The target is a MafI family immunity protein from Polyangiaceae, possibly a single domain of it.

Target sequence: MSNEHVATQVRDILAVLGDTLPEIDRQNVARFLKYGEYVIAVDTLCEQMCERSVVPTKIVYQQIMCVIADLGMGVKCYQGIVPTPSAEGS

Starting antibody Fv, numbered sequentially along each chain: VH: QVQLKQSGAELVRPGASVKLSCKASGYTFTDYNLNWLKKRPGQGLEWIARIALKNGILYYNENFKDKATLTAEKSSSNVYMQLSSLTSEDSAVYFCARQPRNYGSTFFIALDVWGTGTTVTVSS VL: DIVMTQSQKFMSTSGGDRVSITCKTSQNIDIFLAWFQQKPGQSPKLLIYSASNRATGVSDRFTGSGSGTEFIFTISYAQSEDLADYFCHQQYDTKDTFGAGTKLELK

All structures and binding effects here were computed, and experiments might show otherwise.

The first design, VL T94V, was a poorer predicted binder than the starting Fv, which served as the reference. VL Thr94 had hydrogen-bonded to the backbone of target Gly74. Valine has a similar shape but no hydroxyl, so polarity may have mattered, although the design gave no reliable pose to check.

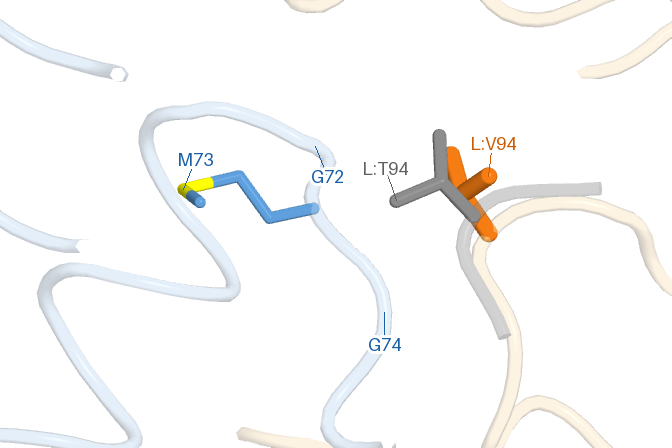
VL T94V near target Gly72, Met73 and Gly74, with the old side chain gray, the new one orange and the target blue. Only one of the repeated predictions is pictured each time, with dashes for its possible hydrogen bonds; a bond that most other predictions lack is treated as absent in the text.

VL D93G was predicted to weaken binding. VL Asp93 had rested against target Lys76, and glycine removed that side chain and its complementary charge. It may also have loosened CDR-L3, but the pose was too uncertain to say.

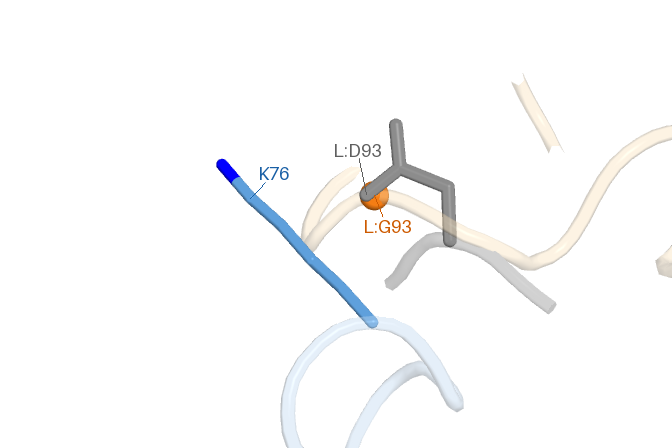
VL D93G beside target Lys76.

VH I57F with VL D30G/F32R was expected to hurt. In the reference, VH Ile57 lay against target Val39 and VL Phe32 against target Met65 and Val75, while VL Asp30 made no lasting contact. Arginine seemed ill suited to that nonpolar patch, though without a dependable pose no single change could be blamed.

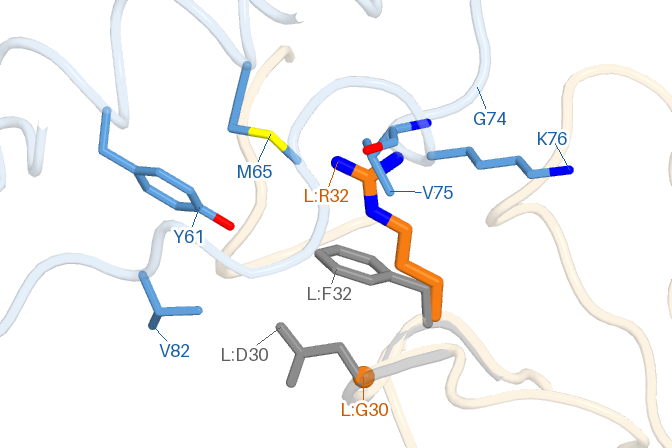
VL D30G/F32R overlaid on the reference pose, near target Met65, Val75 and Lys76.

Predicted binding fell with VL Q91R/D93W. VL Gln91 had only grazed target Gly74 and Val75. Both replacements were bulkier, and the acid next to target Lys76 was again lost. Crowding or charge could have been responsible, but the model could not place this Fv with confidence.

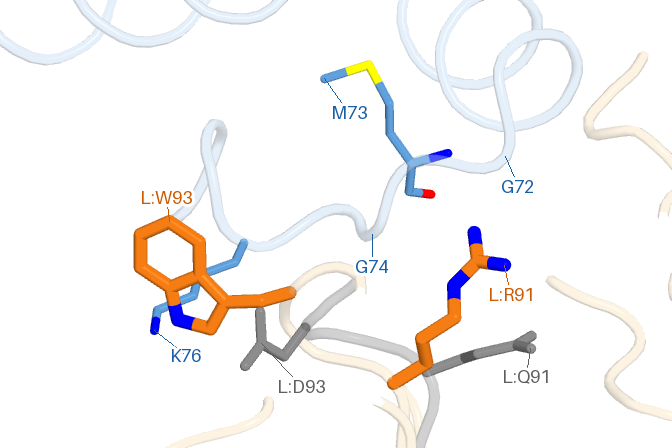
VL Q91R/D93W overlaid on the reference pose, near target Gly74 and Lys76.

VH Y103L left predicted binding about the same. The tyrosine had no consistent contact, and the leucine merely brushed target Ala69, so little was at stake. The starting Fv remained the reference.

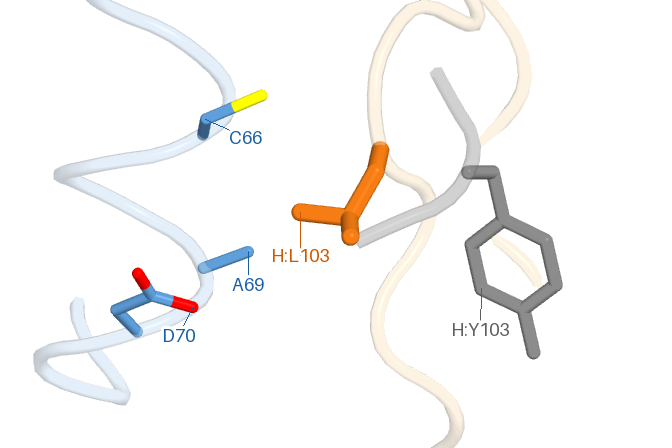
VH Y103L near target Cys66, Ala69 and Asp70.

VH N55V/R101Y/S105D was a far better predicted binder and became the reference. VH Asn55 had sat against target Asn3, whereas valine packed against target Val6 and Leu71, and VH Tyr59 now leaned on that leucine too. VH Tyr101 gave up the arginine's salt bridge to target Asp70 without finding a stable contact, and VH Asp105, like the serine, only skimmed target Gln62. Better hydrophobic packing around target Leu71 was a plausible explanation, but the changes were not tested separately.

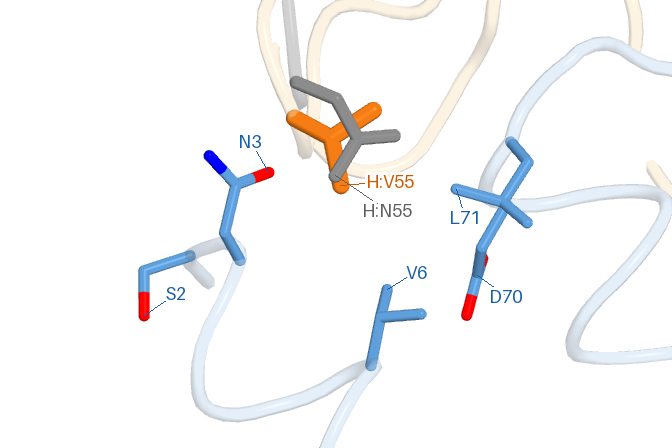
VH N55V among target Asn3, Val6 and Leu71.

VH N33M with VL Y92P/T94Y was predicted to weaken binding greatly. VH Met33 traded a hydrogen bond to the backbone of target Ala69 for packing on target Gly72. VL Tyr92 had paired its backbone with target Val75 and Lys76, covered both, and hydrogen-bonded to target Gln79; proline, which lacks an amide hydrogen, kept only the backbone bond to the valine. VL Tyr94 lost the bond to target Gly74.

The pose shifted, and VH Arg50 and Ala52 let go of target Gly72 and Leu71, respectively. New packing by VH Ile57 and Tyr103 apparently could not make up for the lost backbone recognition.

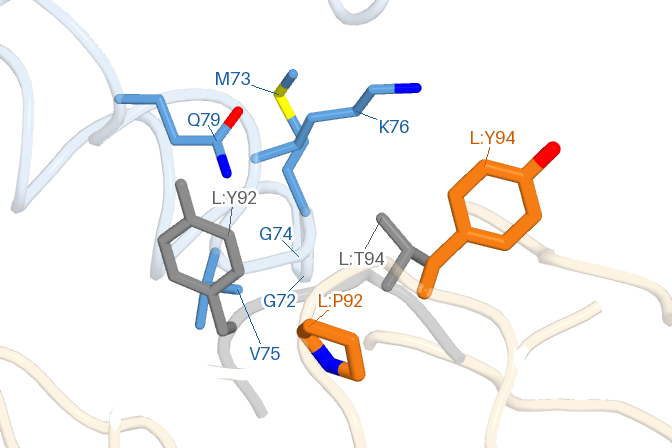
VL Y92P/T94Y near target Gly74, Val75, Lys76 and Gln79.

VH Y32H/Y103L made no appreciable difference to predicted binding and was not kept. Neither residue at VH 32 engaged the target, and VH Leu103 came only into glancing contact with target Gln62, Met65 and Cys66.

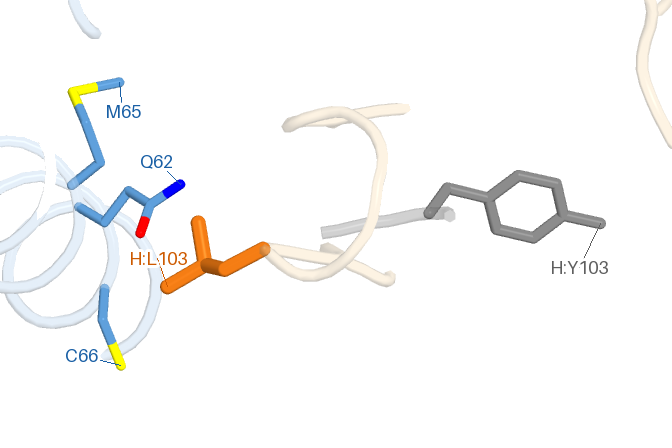
VH Y103L near target Gln62, Met65 and Cys66, with the reference overlaid on the new pose.

VH Y101Q/I109V gave a poorer predicted binder. VH Gln101 brushed target Ala69 and Asp70, where tyrosine had made no firm contact. VH Ile109 had grazed target Ala69 and Val75, and the shorter valine reached only the latter. VH Asp105 even gained a hydrogen bond to target Gln62, so the contacts did not readily explain the decline.

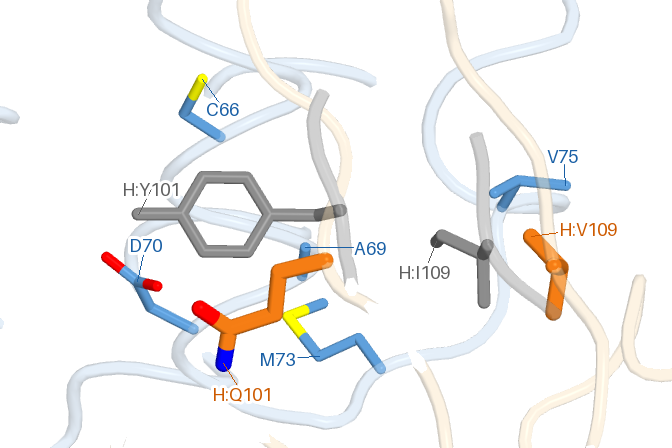
VH Y101Q/I109V near target Ala69, Asp70 and Val75.

VH Y59F/I109N was expected to hurt. Without the hydroxyl, VH Phe59 lost the hydrogen bond to the backbone of target Leu71 and packed against target Val39, Gly72 and Met73 instead of Leu71 and Gly72. VH Asn109 lost the isoleucine's light contacts. The missing hydrogen bond was a likely cost, though both designs that shortened VH Ile109 had now fared worse.

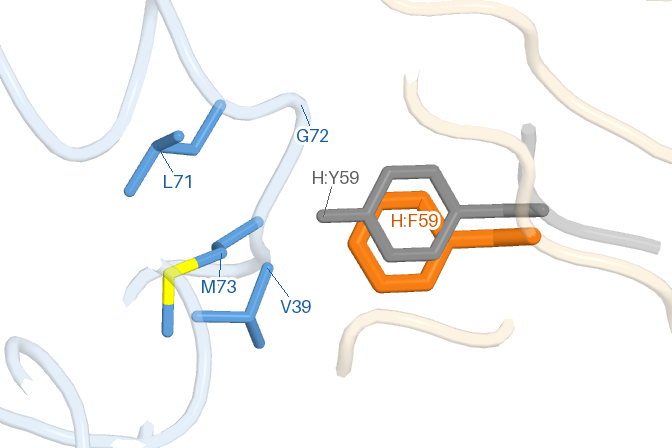
VH Y59F near target Val39, Leu71, Gly72 and Met73.

VH P100W was predicted to strengthen binding and was carried into the reference. Neither proline nor tryptophan held a contact with the target. Nearby, however, the backbones of VH Asn102 and Gly104 gained hydrogen bonds to target Gln62, and VH Tyr103 settled against target Cys66. The change probably acted indirectly, letting CDR-H3 fit the target helix more closely.

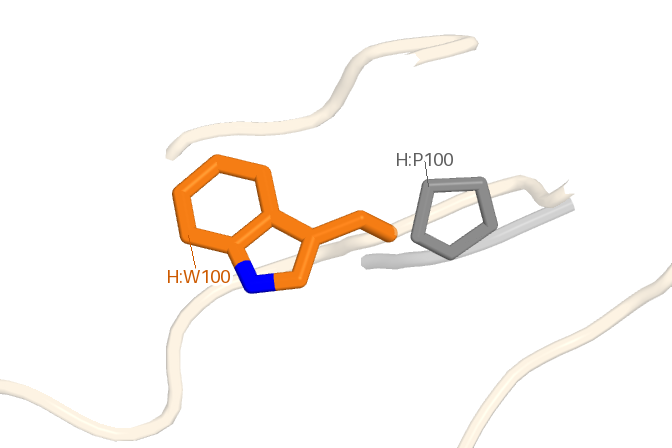
VH P100W, with no target residue close enough to be drawn.

VH V55E/I57Y with VL N53Q lowered predicted binding. VH Glu55 lay against target Val6 and Leu71 as valine had, VH Tyr57 pressed more fully than isoleucine on target Val39 and Leu71, and VL 53 stayed out of contact. Placing a carboxylate on a nonpolar surface may have cost more than the added packing returned.

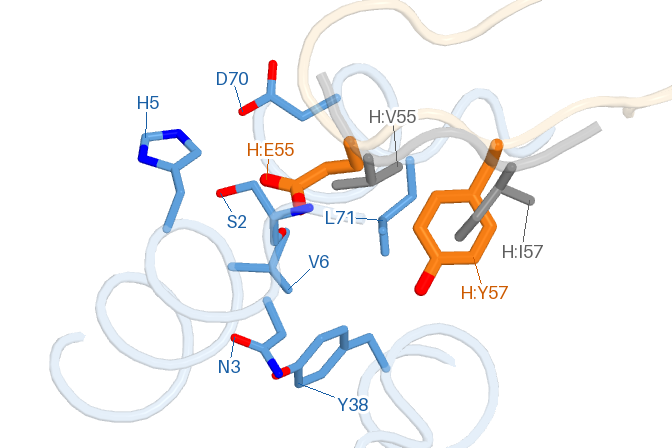
VH V55E/I57Y near target Val6, Asp70 and Leu71.

With VH D31T, predicted binding was essentially unchanged, and the reference stood. Neither side chain had any sustained contact with the target.

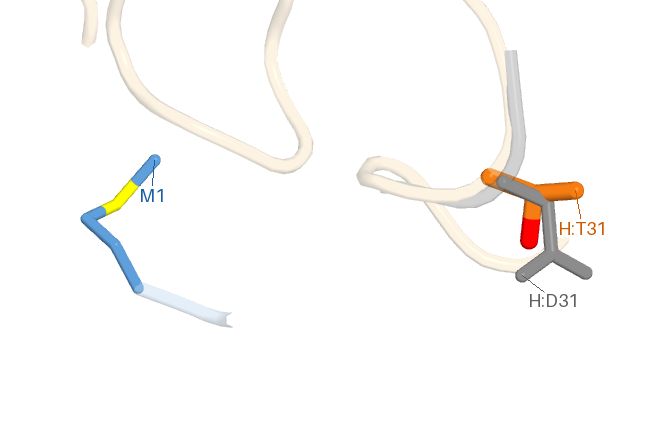
VH D31T near target Met1.

VH T106I/F107L was a poorer predicted binder. VH Phe107 had spanned target Met65, Cys66, Ala69 and Val75, with its backbone hydrogen-bonded to target Gln62. Leucine kept only the methionine and valine contacts, and VH Asn102 also lost its bond to target Gln62. VH Ile106 dropped the threonine's faint contacts. Despite a new salt bridge from VH Asp105 to target Lys58, the loop seemed to need the broad aromatic ring.

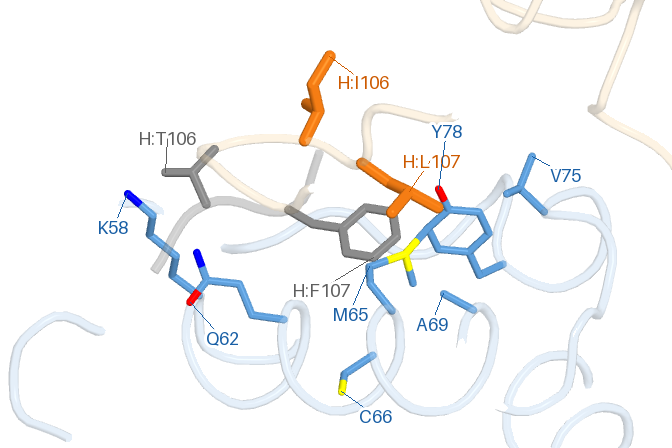
VH T106I/F107L near target Gln62, Met65, Cys66, Ala69 and Val75.

VH T28Q/D105N/F107R was predicted to weaken binding. VH Arg107 abandoned the phenylalanine's patch and only grazed target Tyr61. VH Thr106 moved onto target Met65 and Cys66, but the backbone bonds from VH 102 and 107 to target Gln62 were gone. VH 28 remained out of contact and VH 105 marginal, so losing the ring was again the likeliest cause.

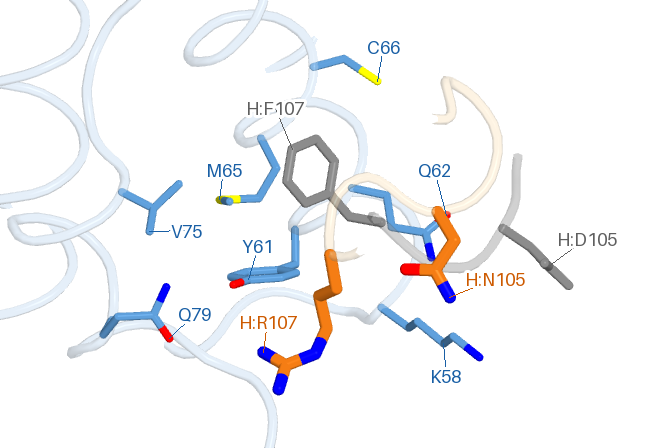
VH D105N/F107R near target Lys58, Tyr61, Gln62 and Met65.

VH L58I with VL T94S was expected to help, and this design became the reference. VH 58 made no stable contact before or after, and VL Ser94 only brushed target Gly74, where threonine had formed a hydrogen bond. That bond was evidently dispensable, and the contacts did not account for the gain. Given the valine and tyrosine designs, VL 94 may simply have suited a small polar residue.

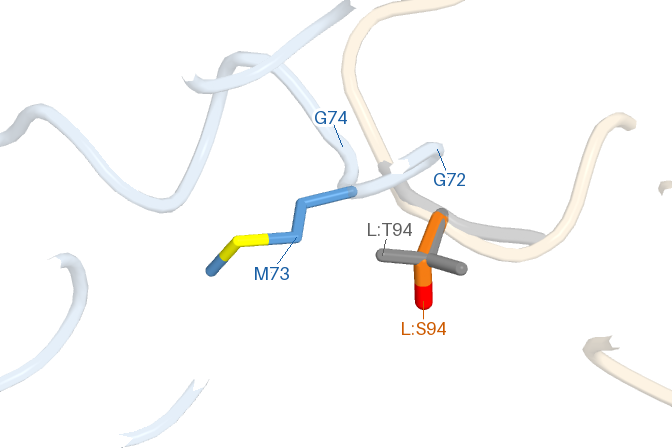
VL T94S near target Gly72, Met73 and Gly74.

VH L53I/V55A/T106Q was a much poorer predicted binder. VH Val55 had packed against target Asn3 and Leu71, and alanine kept only the leucine. VH 53 stayed out of contact, while VH Gln106 lost a light touch on target Gln62. VH Phe107 also lost its hold on target Gln62 and Cys66. At target Lys76, a salt bridge from VL Asp93 replaced a hydrogen bond from VL Gln27. Thinner packing in both CDR-H2 and CDR-H3 may have explained the size of the drop.

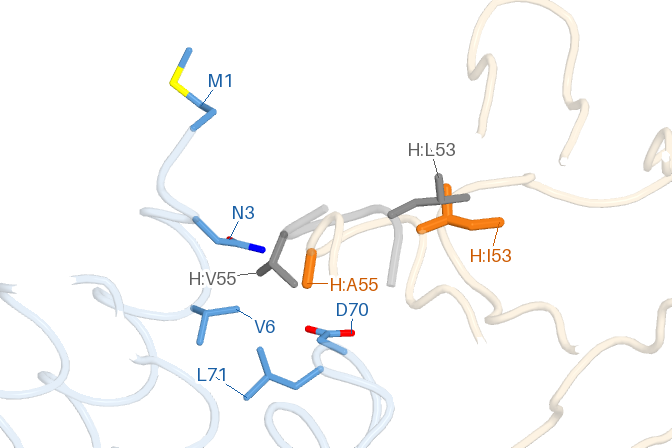
VH L53I/V55A near target Asn3, Val6 and Leu71.

The best design overall carried VH N55V/L58I/P100W/R101Y/S105D and VL T94S, and was a far better predicted binder than the start. In its confidently modelled interface, VH Tyr101 packed against target Ala69 and Asp70 and hydrogen-bonded to the aspartate, which also formed a salt bridge with VH Lys54.

Final sequence: VH: QVQLKQSGAELVRPGASVKLSCKASGYTFTDYNLNWLKKRPGQGLEWIARIALKVGIIYYNENFKDKATLTAEKSSSNVYMQLSSLTSEDSAVYFCARQWYNYGDTFFIALDVWGTGTTVTVSS VL: DIVMTQSQKFMSTSGGDRVSITCKTSQNIDIFLAWFQQKPGQSPKLLIYSASNRATGVSDRFTGSGSGTEFIFTISYAQSEDLADYFCHQQYDSKDTFGAGTKLELK

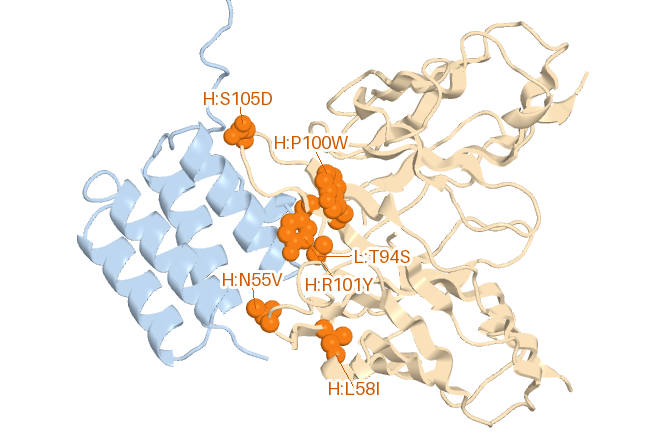
The final complex, with the target pale blue, the Fv pale orange and the side chains that differ from the start as orange spheres.

Taken together, the predictions favored a binder that combined hydrophobic packing with hydrogen bonds to the target backbone from Ala69 to Lys76. The backbone partners were VH Asn33, Arg50 and Tyr59, with its hydroxyl, and the main chain of VL Tyr92. Packing favored a compact hydrophobic valine at VH 55 against target Leu71, and aromatic rings at VH 107 and VL 32 on the nonpolar surface around target Met65 and Val75. The better models also had tryptophan at VH 100, apparently to shape CDR-H3, tyrosine at VH 101, isoleucine at VH 109, aspartate at VL 93 near target Lys76, and a small hydroxyl-bearing residue at VL 94.

The predictions disfavored charges on the nonpolar patches, smaller side chains at VH 55 or 107, and proline at VL 92, although these lessons all came from combined changes. Extra contacts at the rim did not rescue designs that disturbed this core.